Designing a nanobody against receptor-type tyrosine-protein phosphatase S

The target is a fibronectin type-III domain of human receptor-type tyrosine-protein phosphatase S: QPMNLRAEARSETSITLSWSPPRQESIIKYELLFREGDHGREVGRTFDPTTSYVVEDLKPNTEYAFRLAARSPQGLGAFTPVVRQRTLQS

The binder is a nanobody that starts as: QLQLVESGGGLVQAGGSMRLSCAASGTVSNYLMGWHRQAPGKQRELVARIIGDDTLYDDSVKGRFTISRDNTKNTVYLQMNSLKVEDTAVYYCAAEELIGPNTYIVDYPYWGQGTQVTVSS

The predicted pose of the binder on its target:
Amino acid sequence: QPMNLRAEARSETSITLSWSPPRQESIIKYELLFREGDHGREVGRTFDPTTSYVVEDLKPNTEYAFRLAARSPQGLGAFTPVVRQRTLQS
Amino acid sequence: QLQLVESGGGLVQAGGSMRLSCAASGTVSNYLMGWHRQAPGKQRELVARIIGDDTLYDDSVKGRFTISRDNTKNTVYLQMNSLKVEDTAVYYCAAEELIGPNTYIVDYPYWGQGTQVTVSS
């Protein structure tokens, strides 16, 4: 349900995500799924409502794939399409 | 390696209440803990999930069921109120490993053997 998810490299170990929140809904939490490349283990993370989030502790010069969903009183909404971004080189 | 044992199921009349328990062989605060259920002929579905103080409920049980945990007893509970016949199912406790605050590994769930809940009209 979040719209226009974007990922920008922030440093060699971090990536900044930003998005537009769903209109006219109370958001309780966000759920982020991400993995290293195409074959890494998928990691889930939950956090309080916001419009940007910094993912830290990533490997340098490494591609990550992200999906984001918003949780409302009705439950967990649909995940975004996958967005990919690579961390900076050291 | 984490072992989960459910208890508390049985027969209850519609409108009644029941509390399920899930005893864990390890420290429950190290896991995302959840309850799932499977009705005859249907797929297993998430009922409730807890990680830290964050809870998530399926829409069909919201307002009626409450997930909670007791870290000193390494036990997770599902308090089920206002039970309906459609709540009849085998209820399973499940866990996913935490690797940080509110951060979990998606790929490696642990499951109990299940406990039957039957709601009669």

All structures and outcomes here are computed predictions, plausible but untested by experiment. Numbering runs sequentially along each chain and follows no antibody scheme.

The site has two parts. Along target residues Arg41 to Thr46, the binder's CDR3 loop pairs backbone to backbone, with binder Asn102, Tyr104 and Val106 hydrogen-bonding to target Thr46, Gly44 and Glu42, respectively. Nearby, CDR2 and the framework meet target Glu31, Arg71 and the loop from Pro73 to Leu76. Each trial alters the incumbent, the best design so far, and is compared with it.

What happens when the binder takes Arg49Thr and Ile105Asp? The pair is predicted to destabilize the complex greatly. Binder Arg49 forms a salt bridge with target Glu31, and Ile105 rests against target Arg41. The variant has no reliable pose, so its contacts are unknown, but a neutral threonine cannot keep that bridge.

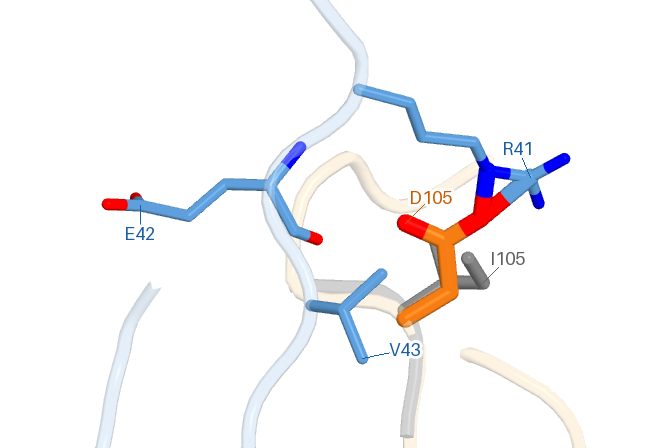
Ile105Asp beside target Arg41, Glu42 and Val43, with the old side chain gray, the new one orange and the target blue. These views use one predicted model apiece and draw its polar contacts as dashes; the text follows the consensus of the predictions, so the two can differ.

How do Ile99Arg and Ile105Trp fare? They are computed to be unfavorable. The two CDR3 isoleucines touch target Val43 and Arg41, respectively. The replacements cannot be placed with confidence, though added charge and bulk may fit poorly there.

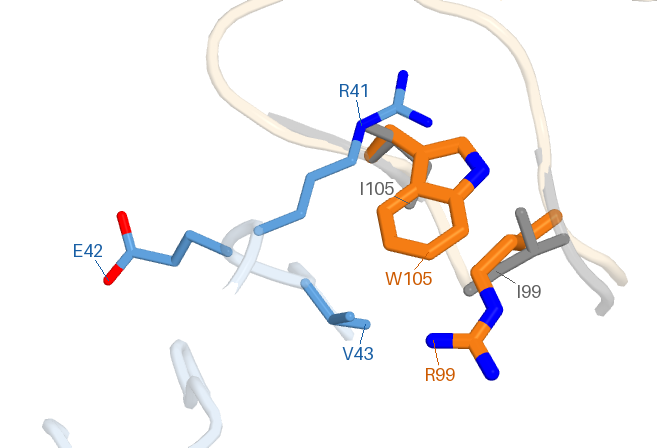
Ile105Trp and Ile99Arg near target Arg41, Glu42 and Val43.

What about Ile51Gln with Leu56Asp, both in CDR2? This trial is predicted to be damaging. Ile51 has no lasting target contact, while Leu56 lies against target Arg71. Aspartate could in principle pair with that arginine, but no dependable pose emerges; the leucine's nonpolar surface may be worth more.

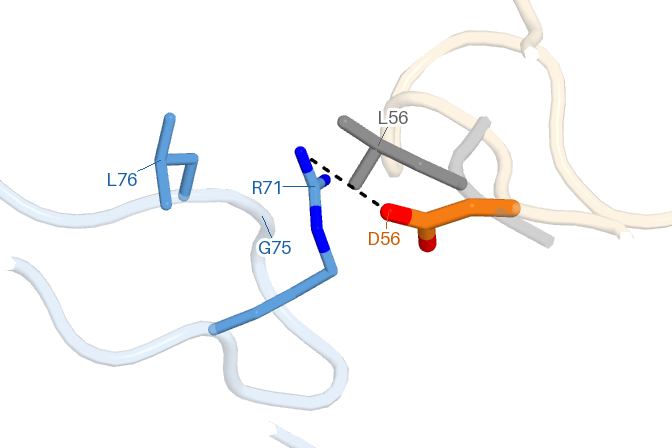
Leu56Asp with target Arg71, Gly75 and Leu76.

What follows from Tyr104Phe and Ile105Pro? The computed effect is strongly unfavorable, and the binding geometry is uncertain. Phenylalanine lacks the hydroxyl with which Tyr104 can hydrogen-bond to target Glu31. Proline replaces the side chain touching target Arg41 and may also distort the paired backbone.

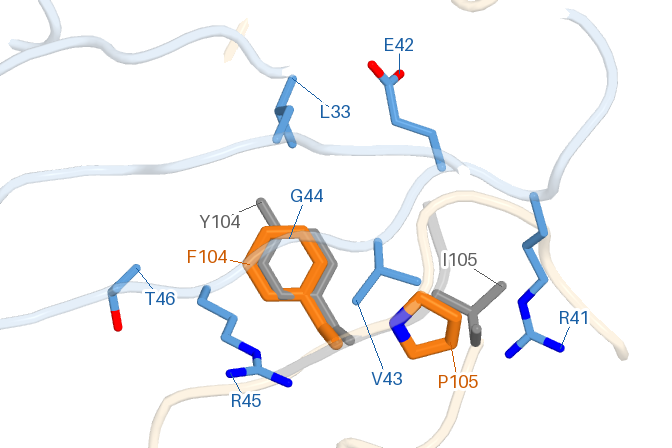
Tyr104Phe and Ile105Pro along target Arg41 to Thr46.

How does the complex respond to Asn102Leu and Tyr104Ser? It is predicted to be severely destabilized. Both original residues bond to the target backbone, and the tyrosine also covers target Gly44. There is no trustworthy new pose, but serine is probably too small to provide that cover or reach target Glu31.

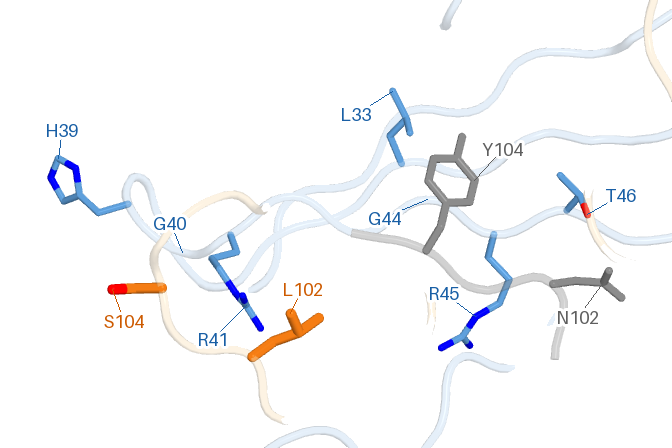
Tyr104Ser and Asn102Leu, overlaid on the earlier pose, near target Leu33, Gly44 and Thr46.

What do Ile51Arg and Tyr104Trp do? They are predicted to stabilize the complex, and both enter the incumbent. Arg51 hydrogen-bonds to target Thr46, where isoleucine had no steady partner. Trp104 gives up the hydrogen bond to target Glu31 but keeps the backbone bond to Gly44, and it spreads over target Glu31, Gly44, Arg45 and Thr46. Glycine has no side chain, which plausibly leaves room for the broad ring.

Elsewhere, binder Leu56 reaches target Leu76 and binder Lys62 bonds to the backbone of target Gln74, while binder Ile99 and Tyr108 lose touch with target Val43 and Arg41. Neither substitution can take the credit alone.

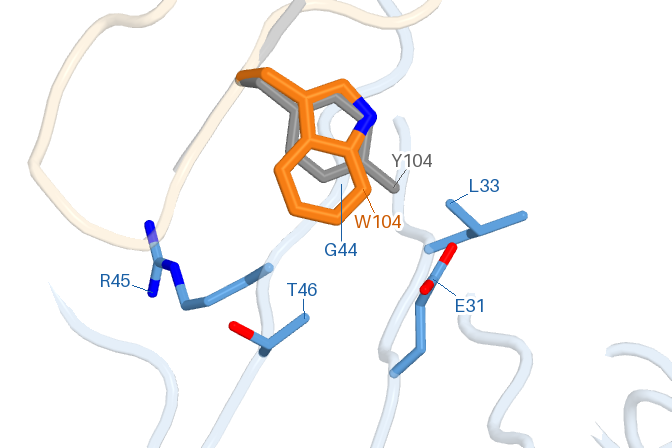
Tyr104Trp among target Glu31, Leu33, Gly44, Arg45 and Thr46.

What is the effect of Leu56Gln with Val106Arg? The pair is predicted to be very damaging. Gln56 hydrogen-bonds to target Arg71 but loses Leu76. Arg106 keeps its backbone bond to target Glu42 and adds a salt bridge, yet trades contact with target Val43 for Leu33 and approaches the positive target Arg67. Lost packing and repulsion may outweigh the new polar bonds.

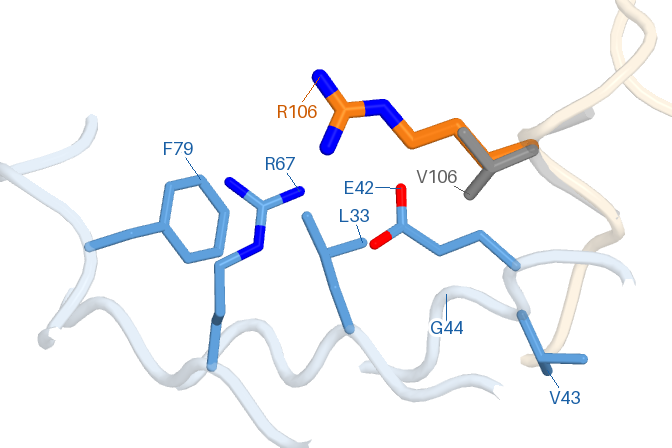
Val106Arg with target Leu33, Glu42, Val43 and Arg67.

Where do Gly100Asp and Ile105Val lead? They are computed to be highly unfavorable. Binder position 100 makes no steady target contact before or after, and valine touches target Arg41 as isoleucine does. The contacts do not explain the loss.

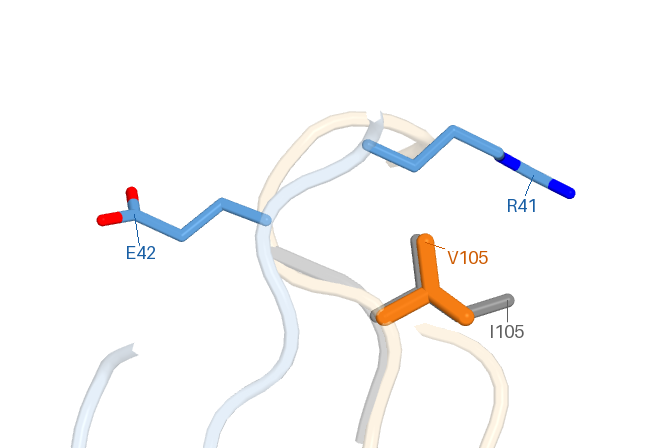
Ile105Val beside target Arg41 and Glu42.

What if the substitutions are Thr103Phe and Val106Trp? A large destabilization is predicted, with no settled pose. Thr103 hydrogen-bonds to target Arg45, which a phenylalanine side chain cannot do. Val106 fits against target Glu42 and Val43, where tryptophan may crowd the paired backbones.

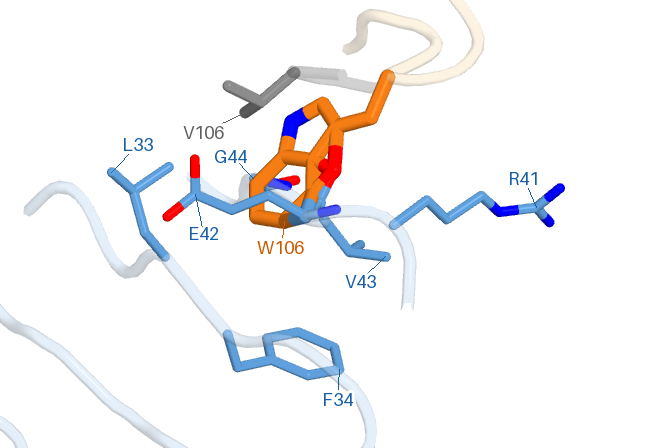
Val106Trp near target Leu33, Glu42 and Val43.

How do Leu56Phe and Asn102Asp compare with the incumbent? They are computed to be far less favorable. Leu56 sits against target Arg71 and Leu76, and Asn102 pairs with the backbone of target Thr46. Without a reliable placement of the variant, the new ring and the new charge are both suspects.

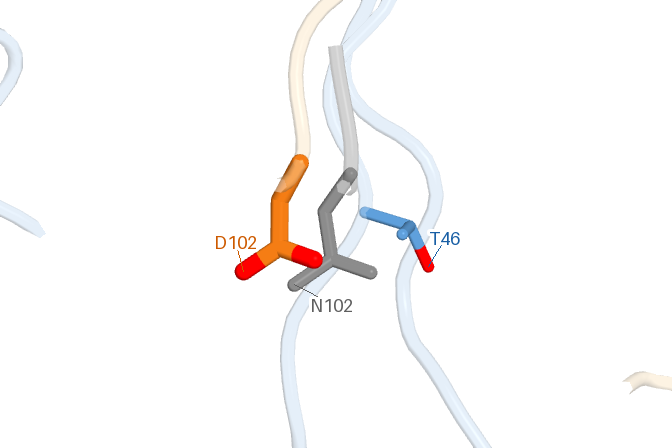
Asn102Asp next to target Thr46.

What comes of Arg49Met and Thr55Gln? Heavy damage is predicted, and the new contacts are unresolved. In the incumbent, the backbone of Thr55 bonds to target Arg71. Methionine removes a positive charge near that arginine but also forfeits the salt bridge to target Glu31, a possible cost shared with the earlier Arg49Thr.

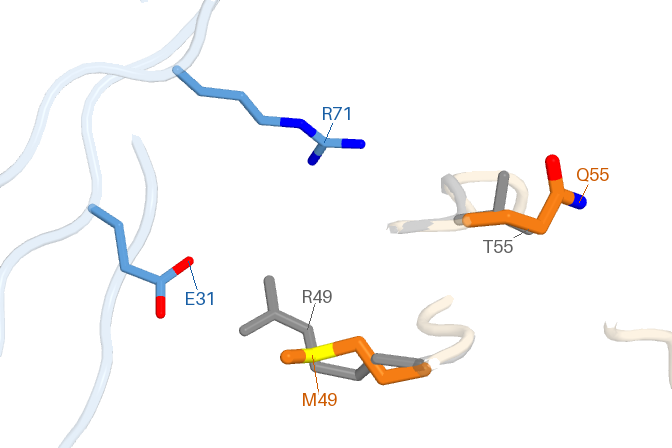
Arg49Met and Thr55Gln, overlaid on the earlier pose, with target Glu31 and Arg71.

What happens with Thr103Ile and the reversion Trp104Tyr? Together they are predicted to destabilize the complex sharply. No firm pose is available, but isoleucine cannot supply threonine's hydrogen bond to target Arg45, and tyrosine offers a smaller ring to the patch around target Gly44.

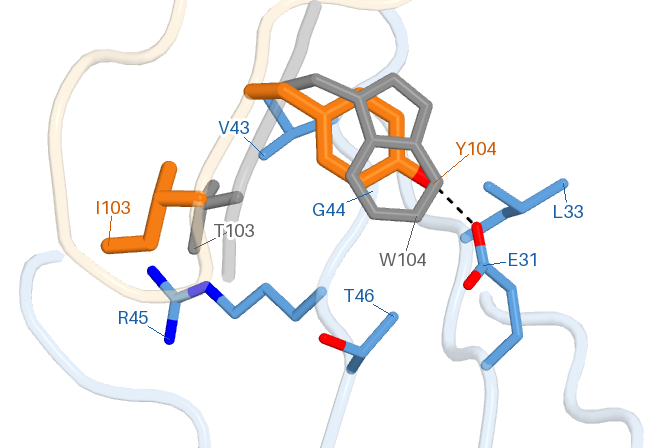
Trp104Tyr and Thr103Ile with target Glu31, Gly44, Arg45 and Thr46.

And if Trp104Tyr is paired with Asn102Gly? This too is computed to be very unfavorable, with the binder's position left uncertain. Glycine can in principle keep the backbone bond to target Thr46, though it may loosen the loop. Losing tryptophan's broad contact is a possible cause common to this trial and the previous one.

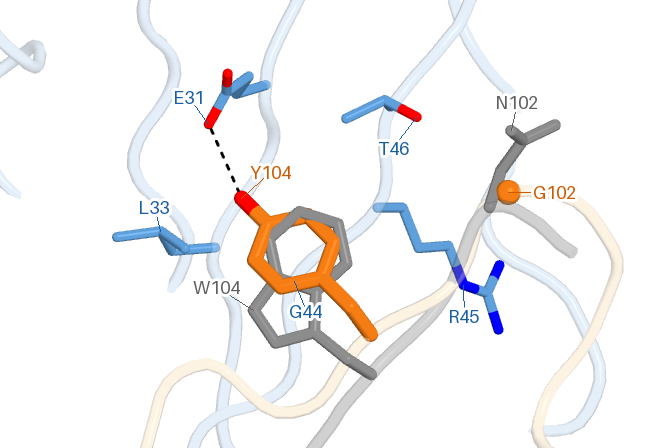
Trp104Tyr and Asn102Gly near target Glu31, Gly44 and Thr46.

What do Glu96Arg and Tyr108Lys bring to CDR3? They are predicted to be highly advantageous, and both are carried forward. Neither position holds a steady target contact before or after, although binder Ile99 regains its contact with target Val43. The added positive charge might alter the loop's shape or its longer-range electrostatics, but direct contacts do not account for so large a gain.

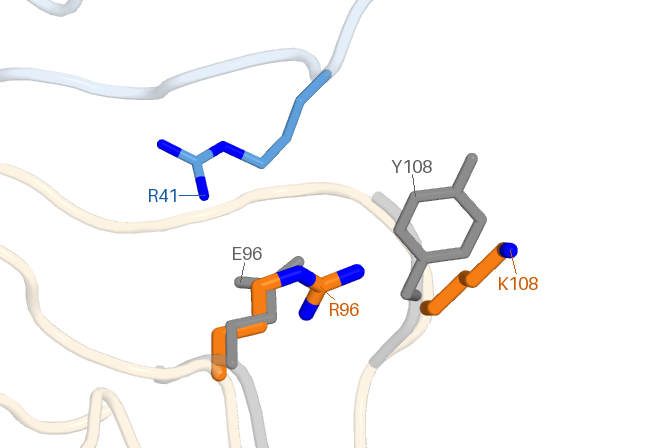
Tyr108Lys and Glu96Arg with target Arg41.

How does the new incumbent take Leu56Ile and Thr103Val? These modest chemical changes are predicted to be severely damaging. Leu56 now touches target Arg71, Gly75 and Leu76, whereas isoleucine reaches only Arg71. Val103 lies against target Arg45 without threonine's hydrogen bond, and binder Ile99 again loses target Val43. Side-chain branching, a single hydroxyl or both seem to matter.

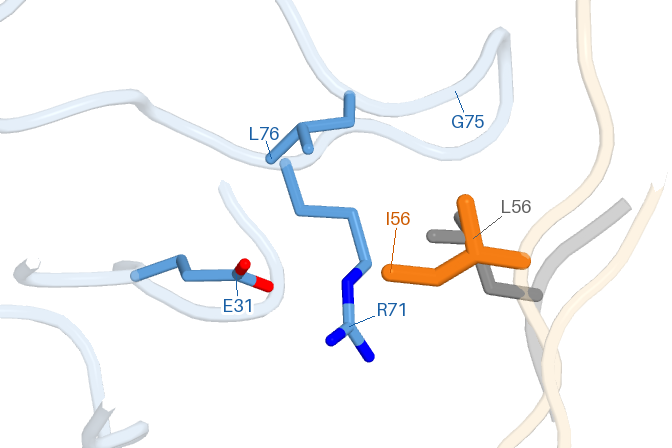
Leu56Ile with target Arg71, Gly75 and Leu76.

What results from Asn102Asp with Asp107Lys? The complex is predicted to be much less stable, and no credible pose is found. Binder Asn102 bonds to the backbone of target Thr46. Binder Asp107 forms a salt bridge with target Arg35 and bonds to the backbone of target Glu42, despite that residue's like charge. Lysine would probably turn the attraction to Arg35 into repulsion, though Asn102Asp may share the blame.

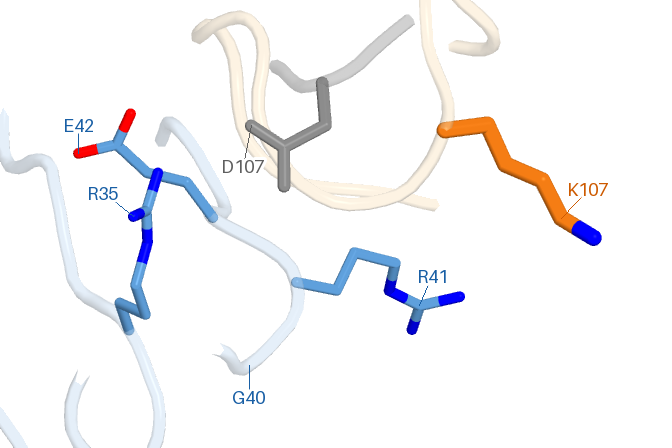
Asp107Lys, overlaid on the earlier pose, near target Arg35 and Glu42.

How do Arg51Lys and Leu56Tyr perform? They are computed to be strongly unfavorable. Lys51 only grazes target Thr46, where arginine makes a hydrogen bond, and Tyr56 keeps target Arg71 but loses Gly75 and Leu76. Binder Asp54 also loses its salt bridge to target Arg71, and binder Lys62 its bond to the backbone of target Pro73, suggesting that this side of the interface shifts.

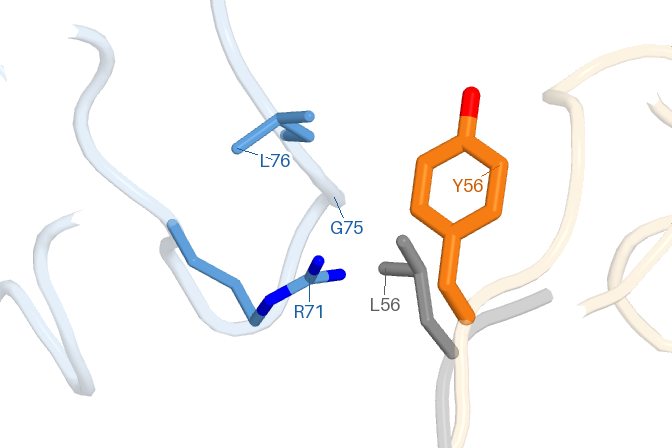
Leu56Tyr beside target Arg71, Gly75 and Leu76.

What about Glu97Pro with Asn102Gly? The pair is predicted to be tolerated, with essentially no change, so the incumbent stays. Position 97 has no steady target contact in either form, and Gly102 keeps the backbone bond to target Thr46. This suggests that Trp104Tyr drove the earlier loss alongside Asn102Gly, although the surrounding sequence differs.

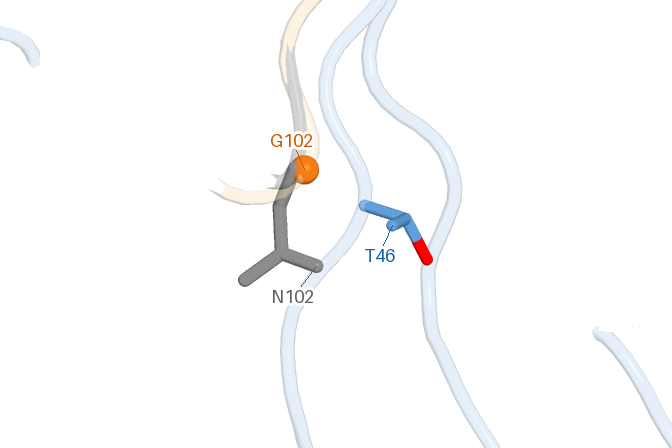
Asn102Gly next to target Thr46.

The best design overall carries Ile51Arg, Glu96Arg, Tyr104Trp and Tyr108Lys. Its interface is modelled with confidence, and it is predicted to be far more favorable than the start.

Its sequence is: QLQLVESGGGLVQAGGSMRLSCAASGTVSNYLMGWHRQAPGKQRELVARIRGDDTLYDDSVKGRFTISRDNTKNTVYLQMNSLKVEDTAVYYCAARELIGPNTWIVDKPYWGQGTQVTVSS

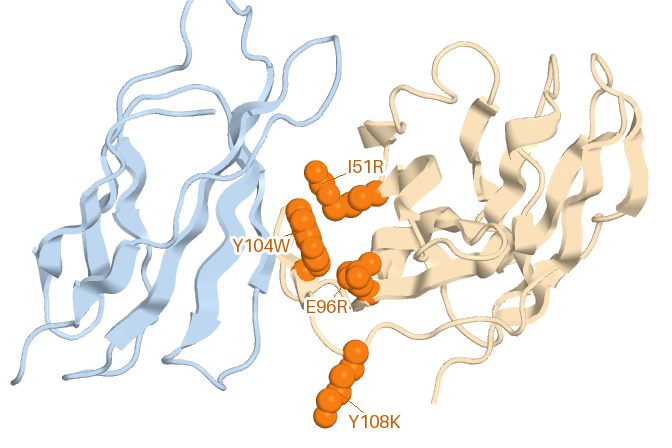
The whole final complex, with the target pale blue, the binder pale orange and the side chains changed from the start as orange spheres.

The predictions favor a binder whose CDR3 pairs with the backbone of target Glu42, Gly44 and Thr46 through positions 106, 104 and 102. Along that stretch they favor a broad tryptophan at 104, a threonine hydroxyl at 103 for target Arg45, and aliphatic side chains at 99, 105 and 106 against target Arg41 to Val43. Position 102 contributes through its backbone and can accept glycine. Arg96 and Lys108 are favored as a pair, for reasons the contacts leave open.

Around this core, the favored design matches binder Arg49 to target Glu31, binder Asp54 to target Arg71 and binder Asp107 to target Arg35. Binder Arg51 reaches target Thr46, and leucine at 56 spans target Arg71, Gly75 and Leu76.

Because the substitutions come in pairs, lessons about single positions remain inferences. Still, every trial that replaces binder Arg49, Leu56, Thr103, Ile105 or Val106 is computed to be unfavorable. The predictions argue against removing the matched charges, shrinking the ring at 104, or exchanging well-fitted aliphatic side chains for polar or bulky ones, even where a new hydrogen bond or salt bridge forms.